Mutational analysis of a minibinder against an Andreprevotia polyketide cyclase/dehydrase family protein

The target was an Andreprevotia protein of the polyketide cyclase/dehydrase and lipid transport family. Its site combined helices, strands and loops, and was largely hydrophobic, with several charged side chains. The starting design was a 67-residue minibinder with three helices.

Target sequence: MYRYQIETQVSATPAQLFAAKLNIADWPRWDQGLEATGIDVPVQEGAAFWLRPQGGPTVRMLIETLIAPHCFSDVAVLMGARLRTRSEFIANAQGTLVRETLECWGPLAWLWNRLLVRKLAAGAADEIRTFAGYVVAQS

Starting design: QPPPPFANSEHGRLAAAMSAVAAVARRMEGEPDDDVASFLGEFFDEEDFRAMRAGIEEMLRRRRRNQ

The two are predicted to dock like this:
Amino acid sequence: MYRYQIETQVSATPAQLFAAKLNIADWPRWDQGLEATGIDVPVQEGAAFWLRPQGGPTVRMLIETLIAPHCFSDVAVLMGARLRTRSEFIANAQGTLVRETLECWGPLAWLWNRLLVRKLAAGAADEIRTFAGYVVAQS
Amino acid sequence: QPPPPFANSEHGRLAAAMSAVAAVARRMEGEPDDDVASFLGEFFDEEDFRAMRAGIEEMLRRRRRNQ
Repeated sequence: MYRYQIETQVSATPAQLFAAKLNIADWPRWDQGLEATGIDVPVQEGAAFWLRPQGGPTVRMLIETLIAPHCFSDVAVLMGARLRTRSEFIANAQGTLVRETLECWGPLAWLWNRLLVRKLAAGAADEIRTFAGYVVAQS
Repeated sequence: QPPPPFANSEHGRLAAAMSAVAAVARRMEGEPDDDVASFLGEFFDEEDFRAMRAGIEEMLRRRRRNQ
């Protein structure tokens, strides 16, 4: 198993961040790497949803954990592996400490860590700040 | 036209990695090259493609063992 944890302070509230994560169809509004996203069933733990990145294949995703307003966790299905992204929203005097945990496991976890997960962890703080900036601009 | 690069987004990098692995798997099965390979060279070097081949071979070994 490969595991990374990144913490970043933002000014949005946990409720604002969590609500934006739940709005699956709107993810392209804050993630410019996405062309479209959607979910064909109610948003709940165990639900499958999909992402269509710019120029890439459709990615199958599973919602793992929903604890309003503090935790949104999803799992990407990869060849021979799983990649969990857990976003935790911890309230404080300055807004929210966003804790993002990336975990990759399975027979090919070593491959996906080399190709993807290590690099996601390195860019996570900037991605979180972009997301939070979008969320604040909406309010 | 090649797709726009999205290496700086979590989901764009995921898509690039999944596309690269799928393209390598198709080549190992004897399918013709396609245009996806040209943009993937911007994200992955030859060592990455060797790792992809090794990983795909491991999965094929596991499938044969489970049959």

All structures, and all judgments of whether a mutation strengthened, weakened or preserved binding, were computed rather than measured. Each variant was made from, and compared with, the best design so far, called the template. Mutations always refer to the binder.

The predicted effect of Phe44Val with Arg62Met on binding was strongly negative. Loop residue Phe44 had rested against target Leu115, and Arg62 in helix 3 against target Pro107. The variant could not be placed reliably on the target, so its contacts were unknown. Valine may have been too short to replace the ring, but the two mutations were not separated.

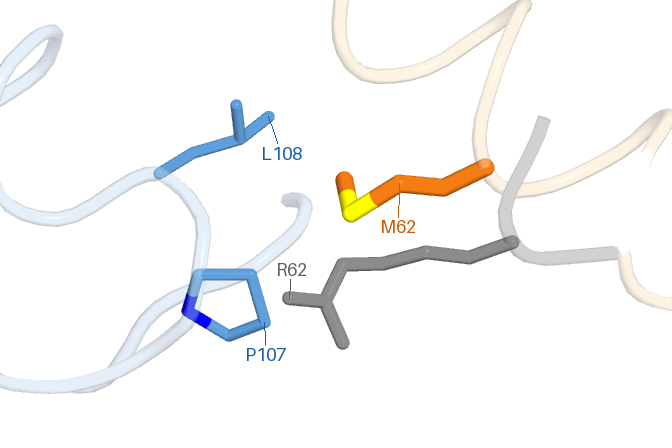
Arg62Met near target Pro107 and Leu108, with the old side chain in gray, the new one in orange and target residues in blue. These views use one predicted model apiece and draw its polar contacts as dashes; a bond that most other predictions lack is treated as absent in the text.

When introduced into the binder, Met18Gln and Met52Gln were predicted to impair binding severely. Met18 in helix 1 had lain among target Pro57, Val59, Leu78 and Trp112, and Met52 in helix 3 against target Leu115. No dependable complex emerged. Glutamine is about as long as methionine, but its polar amide probably suited these oily surroundings poorly.

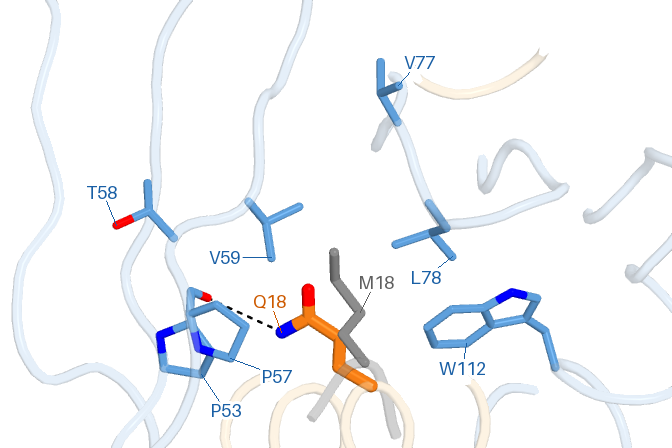
Met18Gln with target Pro57, Val59, Leu78 and Trp112.

Variant Asp48Tyr/Glu58Tyr behaved in the predictions as a badly compromised binder. In helix 3, Asp48 had formed a salt bridge with target Arg114 and touched Leu115, while Glu58 had met target Leu108. The new binding mode was uncertain, but tyrosine could not have kept the salt bridge, and either ring may have crowded the interface.

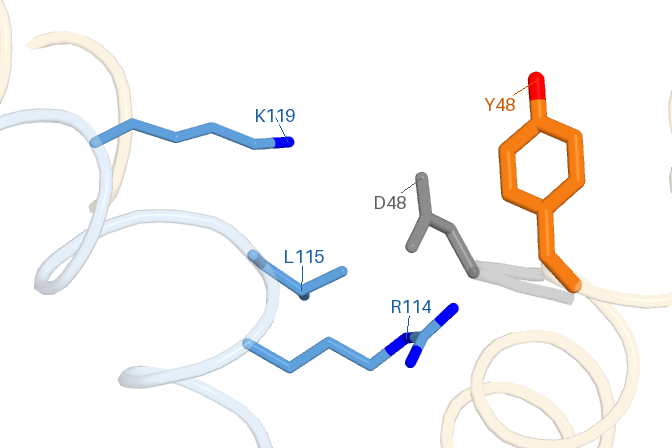
Asp48Tyr, superposed on the template pose, with target Arg114, Leu115 and Lys119.

His11Phe with Leu14Glu, both in helix 1, had a strongly negative effect on computed binding. His11 had nestled among target Trp27, Asp31, Leu34 and Leu51 and hydrogen-bonded to Asp31, and Leu14 had contacted target Val59 and Leu116. The variant found no convincing position. Phenylalanine lacks histidine's hydrogen-bonding nitrogens, and glutamate would bring a charge between hydrophobic residues, so either could have been responsible.

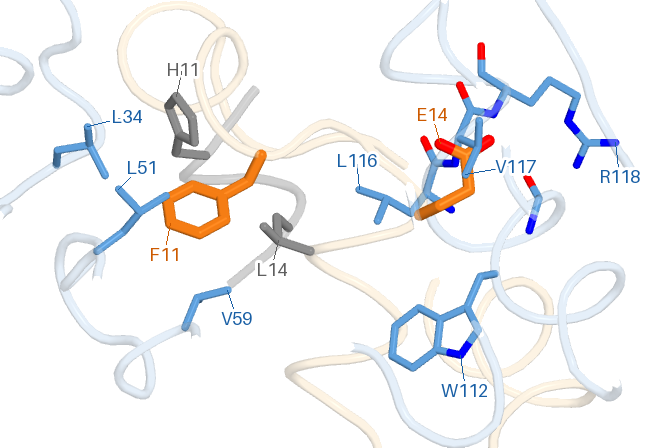
His11Phe and Leu14Glu, superposed on the template pose, with target Leu34, Leu51, Val59 and Leu116.

Introducing Ala23Leu and Met59Phe improved predicted binding. Position 23 in helix 1 had no persistent target contact before or after. Met59 in helix 3 had touched target Gly80 and Leu108, and Phe59 kept both and added Met79, although binder Ala51 lost its contact with target Trp110. The broader ring plausibly covered this patch better, but Leu23 may also have helped, for example by stabilizing the binder's fold. This variant became the template.

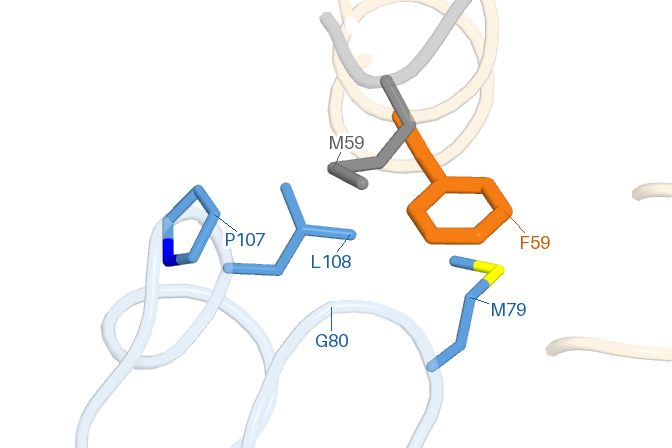
Met59Phe with target Met79, Gly80, Pro107 and Leu108.

Variant Ala17Tyr/Phe59Leu was modelled as a far poorer binder, with no reliable placement. Ala17 in helix 1 had fitted against target Trp112 and Leu116, and Phe59 against target Met79, Gly80 and Leu108. Where a methyl group already reaches the target, a tyrosine ring may not fit. Leucine kept position 59 hydrophobic, though it may have covered less surface.

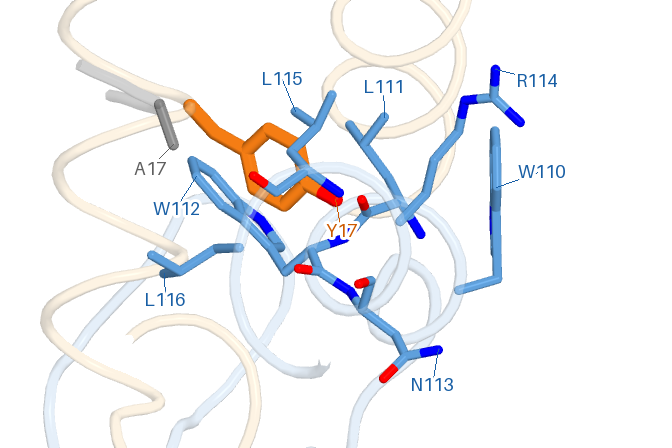
Ala17Tyr, superposed on the template pose, with target Trp112, Leu115 and Leu116.

The computed effect of Ser9Gly with Ser19Gly was strongly negative. Loop residue Ser9 had hydrogen-bonded to target Asp31, and Ser19 in helix 1 to the backbone of target Gly55. The glycines only grazed the target, and the binder shifted. His11 exchanged its Asp31 side-chain bond for one to target Asp74, Gly12 gained a backbone bond to Asp31, and Phe6 left target Gly55. The lost hydroxyls, or the added flexibility, probably loosened the hold on helix 1.

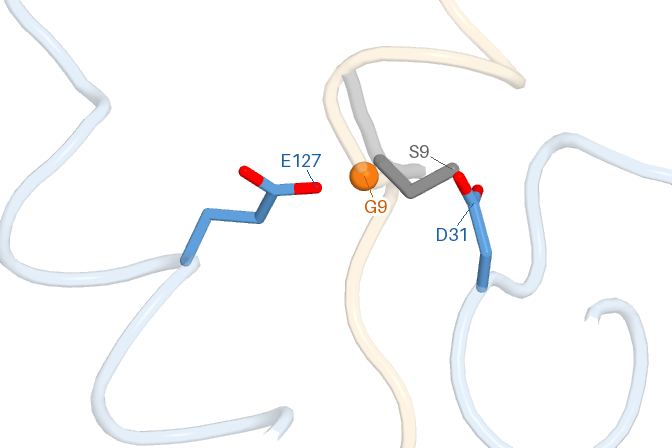
Ser9Gly with target Asp31 and Glu127, the earlier binder superposed on the new pose.

When placed in the template, His11Phe and Leu14Thr greatly weakened predicted binding and left the complex ill defined. Position 11 again lost the side chain that bonded to target Asp31. Threonine, shorter and more polar than leucine, would fill the space by target Val59 and Leu116 less well. The setback thus did not require a charge at position 14, although His11Phe was never tested alone.

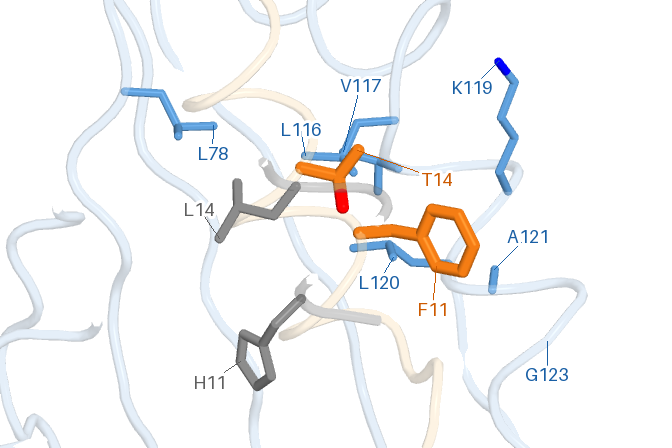
His11Phe and Leu14Thr, superposed on the template pose, with target Leu78, Leu116, Lys119 and Leu120.

Variant Arg13Lys/Met52Ala behaved as an improved binder in the calculations. In the template, Arg13 of helix 1 had touched target Leu120, whereas Lys13 lay along both Lys119 and Leu120 and formed a salt bridge with Glu127. Ala52 only brushed target Leu111 and Leu115, but binder Ala17 now reached Leu115, and Phe43 gained a backbone hydrogen bond to target Lys119. Binder Glu10 lost both its contact with target Leu120 and its unfavorable closeness to Glu100. The new ion pair and a closer fit around the smaller residue may each have contributed. This variant became the template.

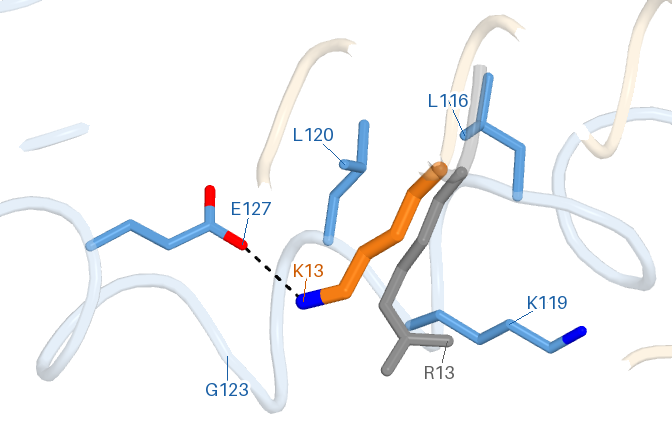
Arg13Lys with target Lys119, Leu120 and Glu127.

The effect of Ala51Gly with Ala52Glu on modelled binding was strongly negative, and no trustworthy complex was obtained. These helix 3 alanines had made only glancing contacts, Ala51 with target Trp110, Leu111 and Arg114, and Ala52 with target Leu111 and Leu115. Glycine may have weakened the helix, while glutamate would have faced leucines. Both variants with a polar residue at position 52 thus fared badly, though each carried another mutation.

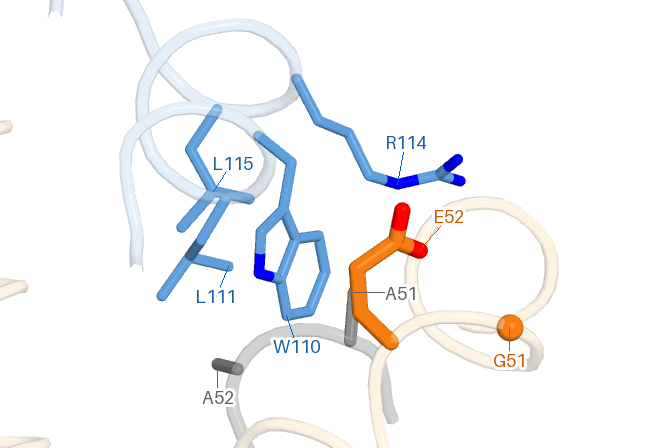
Ala51Gly and Ala52Glu, superposed on the template pose, with target Trp110, Leu111, Arg114 and Leu115.

Introducing Pro3Thr and Ala17Leu sharply impaired predicted binding, leaving the binder's position unresolved. Pro3, in the N-terminal loop, had scarcely reached target Gln54, whereas Ala17 had been enclosed by target Trp112, Leu115 and Leu116. Crowding at position 17 seemed the likelier cause, even with a hydrophobic replacement.

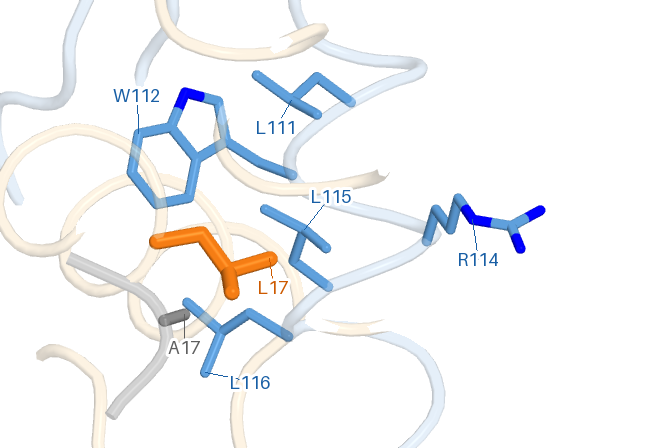
Ala17Leu, superposed on the template pose, with target Trp112, Leu115 and Leu116.

Variant Glu10Arg/Phe59Gln was predicted to bind about as well as the template, which was retained. Glu10 in helix 1 had sat near the like charge of target Asp31 and made a backbone hydrogen bond with Glu127. Arg10 instead formed a salt bridge with target Glu100, hydrogen-bonded to Thr85 and touched Leu120. Gln59 kept target Met79 and Leu108 but lost Gly80. A gain at one position may have offset a loss at the other. The tolerance of glutamine also made Ala17Tyr the likelier liability in its earlier pairing with Phe59Leu.

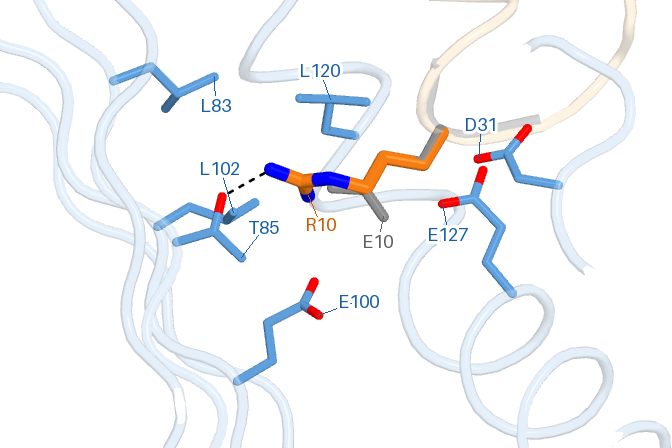
Glu10Arg with target Asp31, Thr85, Glu100, Leu120 and Glu127.

The predicted effect of Asn8Arg with Ser9Thr, in the loop before helix 1, was neutral, and the template stood. Asn8 had no lasting target contact, and Arg8 merely skimmed target Glu127. Ser9 had bonded to target Asp31 and the Gly33 backbone, while Thr9 kept the first bond and leaned against Asp31. Binder His11 gained target Trp30, and Lys13 lost target Lys119. Retaining a hydroxyl probably preserved the main role of position 9.

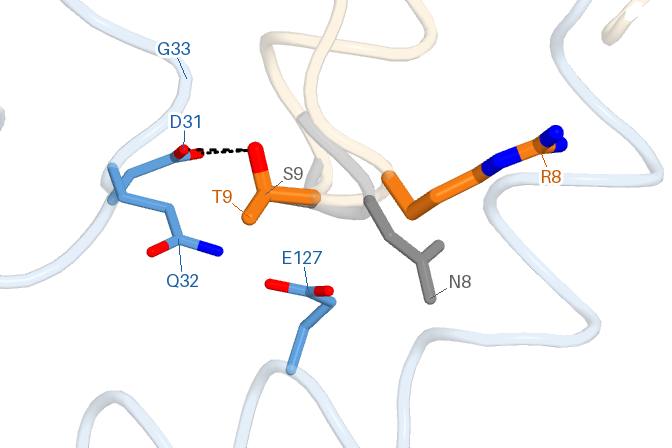
Asn8Arg and Ser9Thr with target Asp31, Gly33 and Glu127.

When introduced together, Ala17Gly and Asp45Trp severely reduced computed binding, and the variant lacked a well-defined pose. Glycine removed the methyl group that had met target Trp112, Leu115 and Leu116, and may have destabilized helix 1. Loop residue Asp45 had only fringed target Arg114, but a bulky tryptophan there could also have interfered.

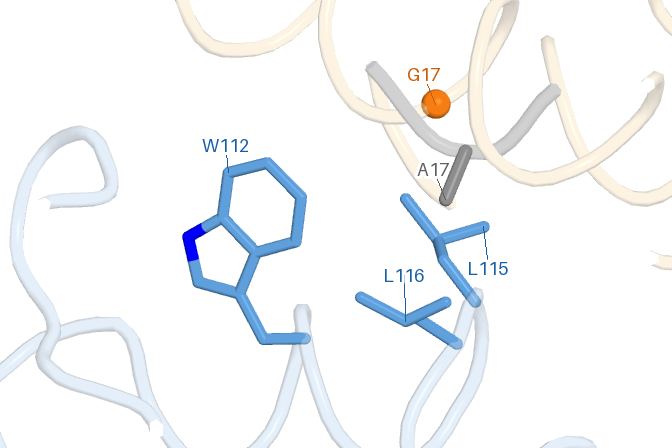
Ala17Gly with target Trp112, Leu115 and Leu116.

Variant Glu31Arg/Glu47Asp behaved in the models as roughly equivalent to the template and was not adopted. Loop position 31 had no sustained target contact with either residue. Glu47 in helix 3 had formed a salt bridge with target Arg114, which the shorter aspartate hardly reached. Binder Ala51 gained target Trp110 and Arg114, and Glu10 regained target Leu120, while Glu58 and Arg62 lost target Leu108 and Pro107. The bridge appeared dispensable, perhaps because Asp48 also paired with Arg114.

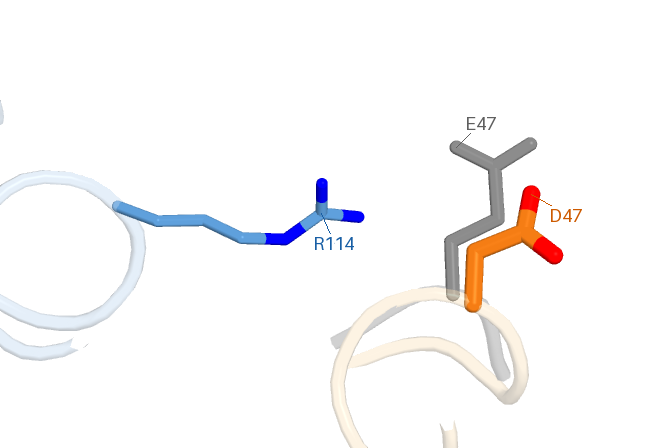
Glu47Asp with target Arg114.

Gly55Tyr with Ile56Val, both in helix 3, had a strongly negative predicted effect and gave no credible complex. Binder Gly55 had lightly touched target Met79, Leu108, Trp110 and Leu111, and Ile56 had rested against target Met79. A tyrosine ring probably lacked room where the helix passed so close, and valine may have weakened the Met79 contact.

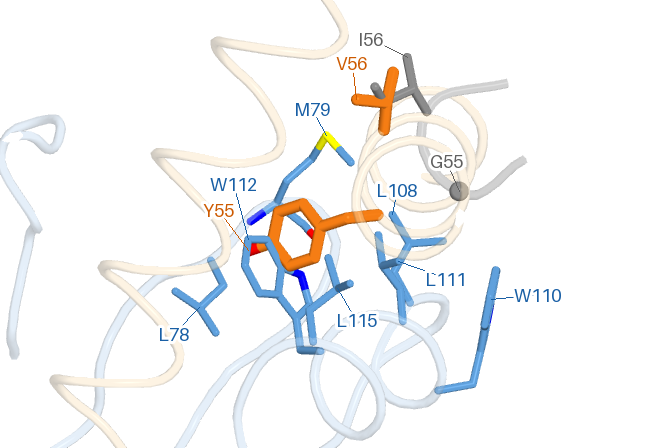
Gly55Tyr and Ile56Val, superposed on the template pose, with target Met79, Leu108, Trp110 and Leu111.

The best design carried Arg13Lys, Ala23Leu, Met52Ala and Met59Phe. It was predicted to bind far better than the starting design, with a confidently modelled interface.

Final design: QPPPPFANSEHGKLAAAMSAVALVARRMEGEPDDDVASFLGEFFDEEDFRAARAGIEEFLRRRRRNQ

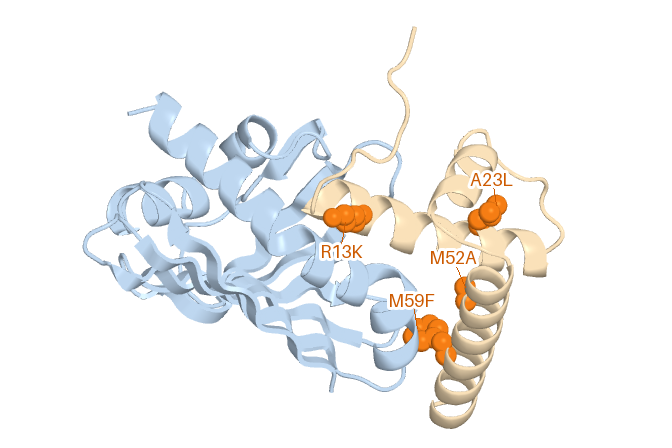
The final complex, with the target in pale blue, the binder in pale orange and side chains differing from the start as orange spheres.

Because mutations came in pairs, preferences at single positions remained inferences. The predictions favored an interface carried by helix 1, with hydrophobic Leu14 and Met18 against target Val59, Leu78, Trp112 and Leu116, and a small alanine at position 17. They favored hydrogen-bonding side chains at positions 9 and 11 for target Asp31, serine at 19 for the target Gly55 backbone, and lysine at 13 for target Glu127. Elsewhere, the best design presented Phe44 to target Leu115, an acid at 48 to Arg114, and Phe59 to Met79, Gly80 and Leu108, with small residues at 52 and 55. Positions 8, 10, 31, 47 and 59 tolerated some change. The predictions argued against bulk at 17, 48 or 55, polar residues at 14, 18 or 52, and glycine in place of interface serines or alanines.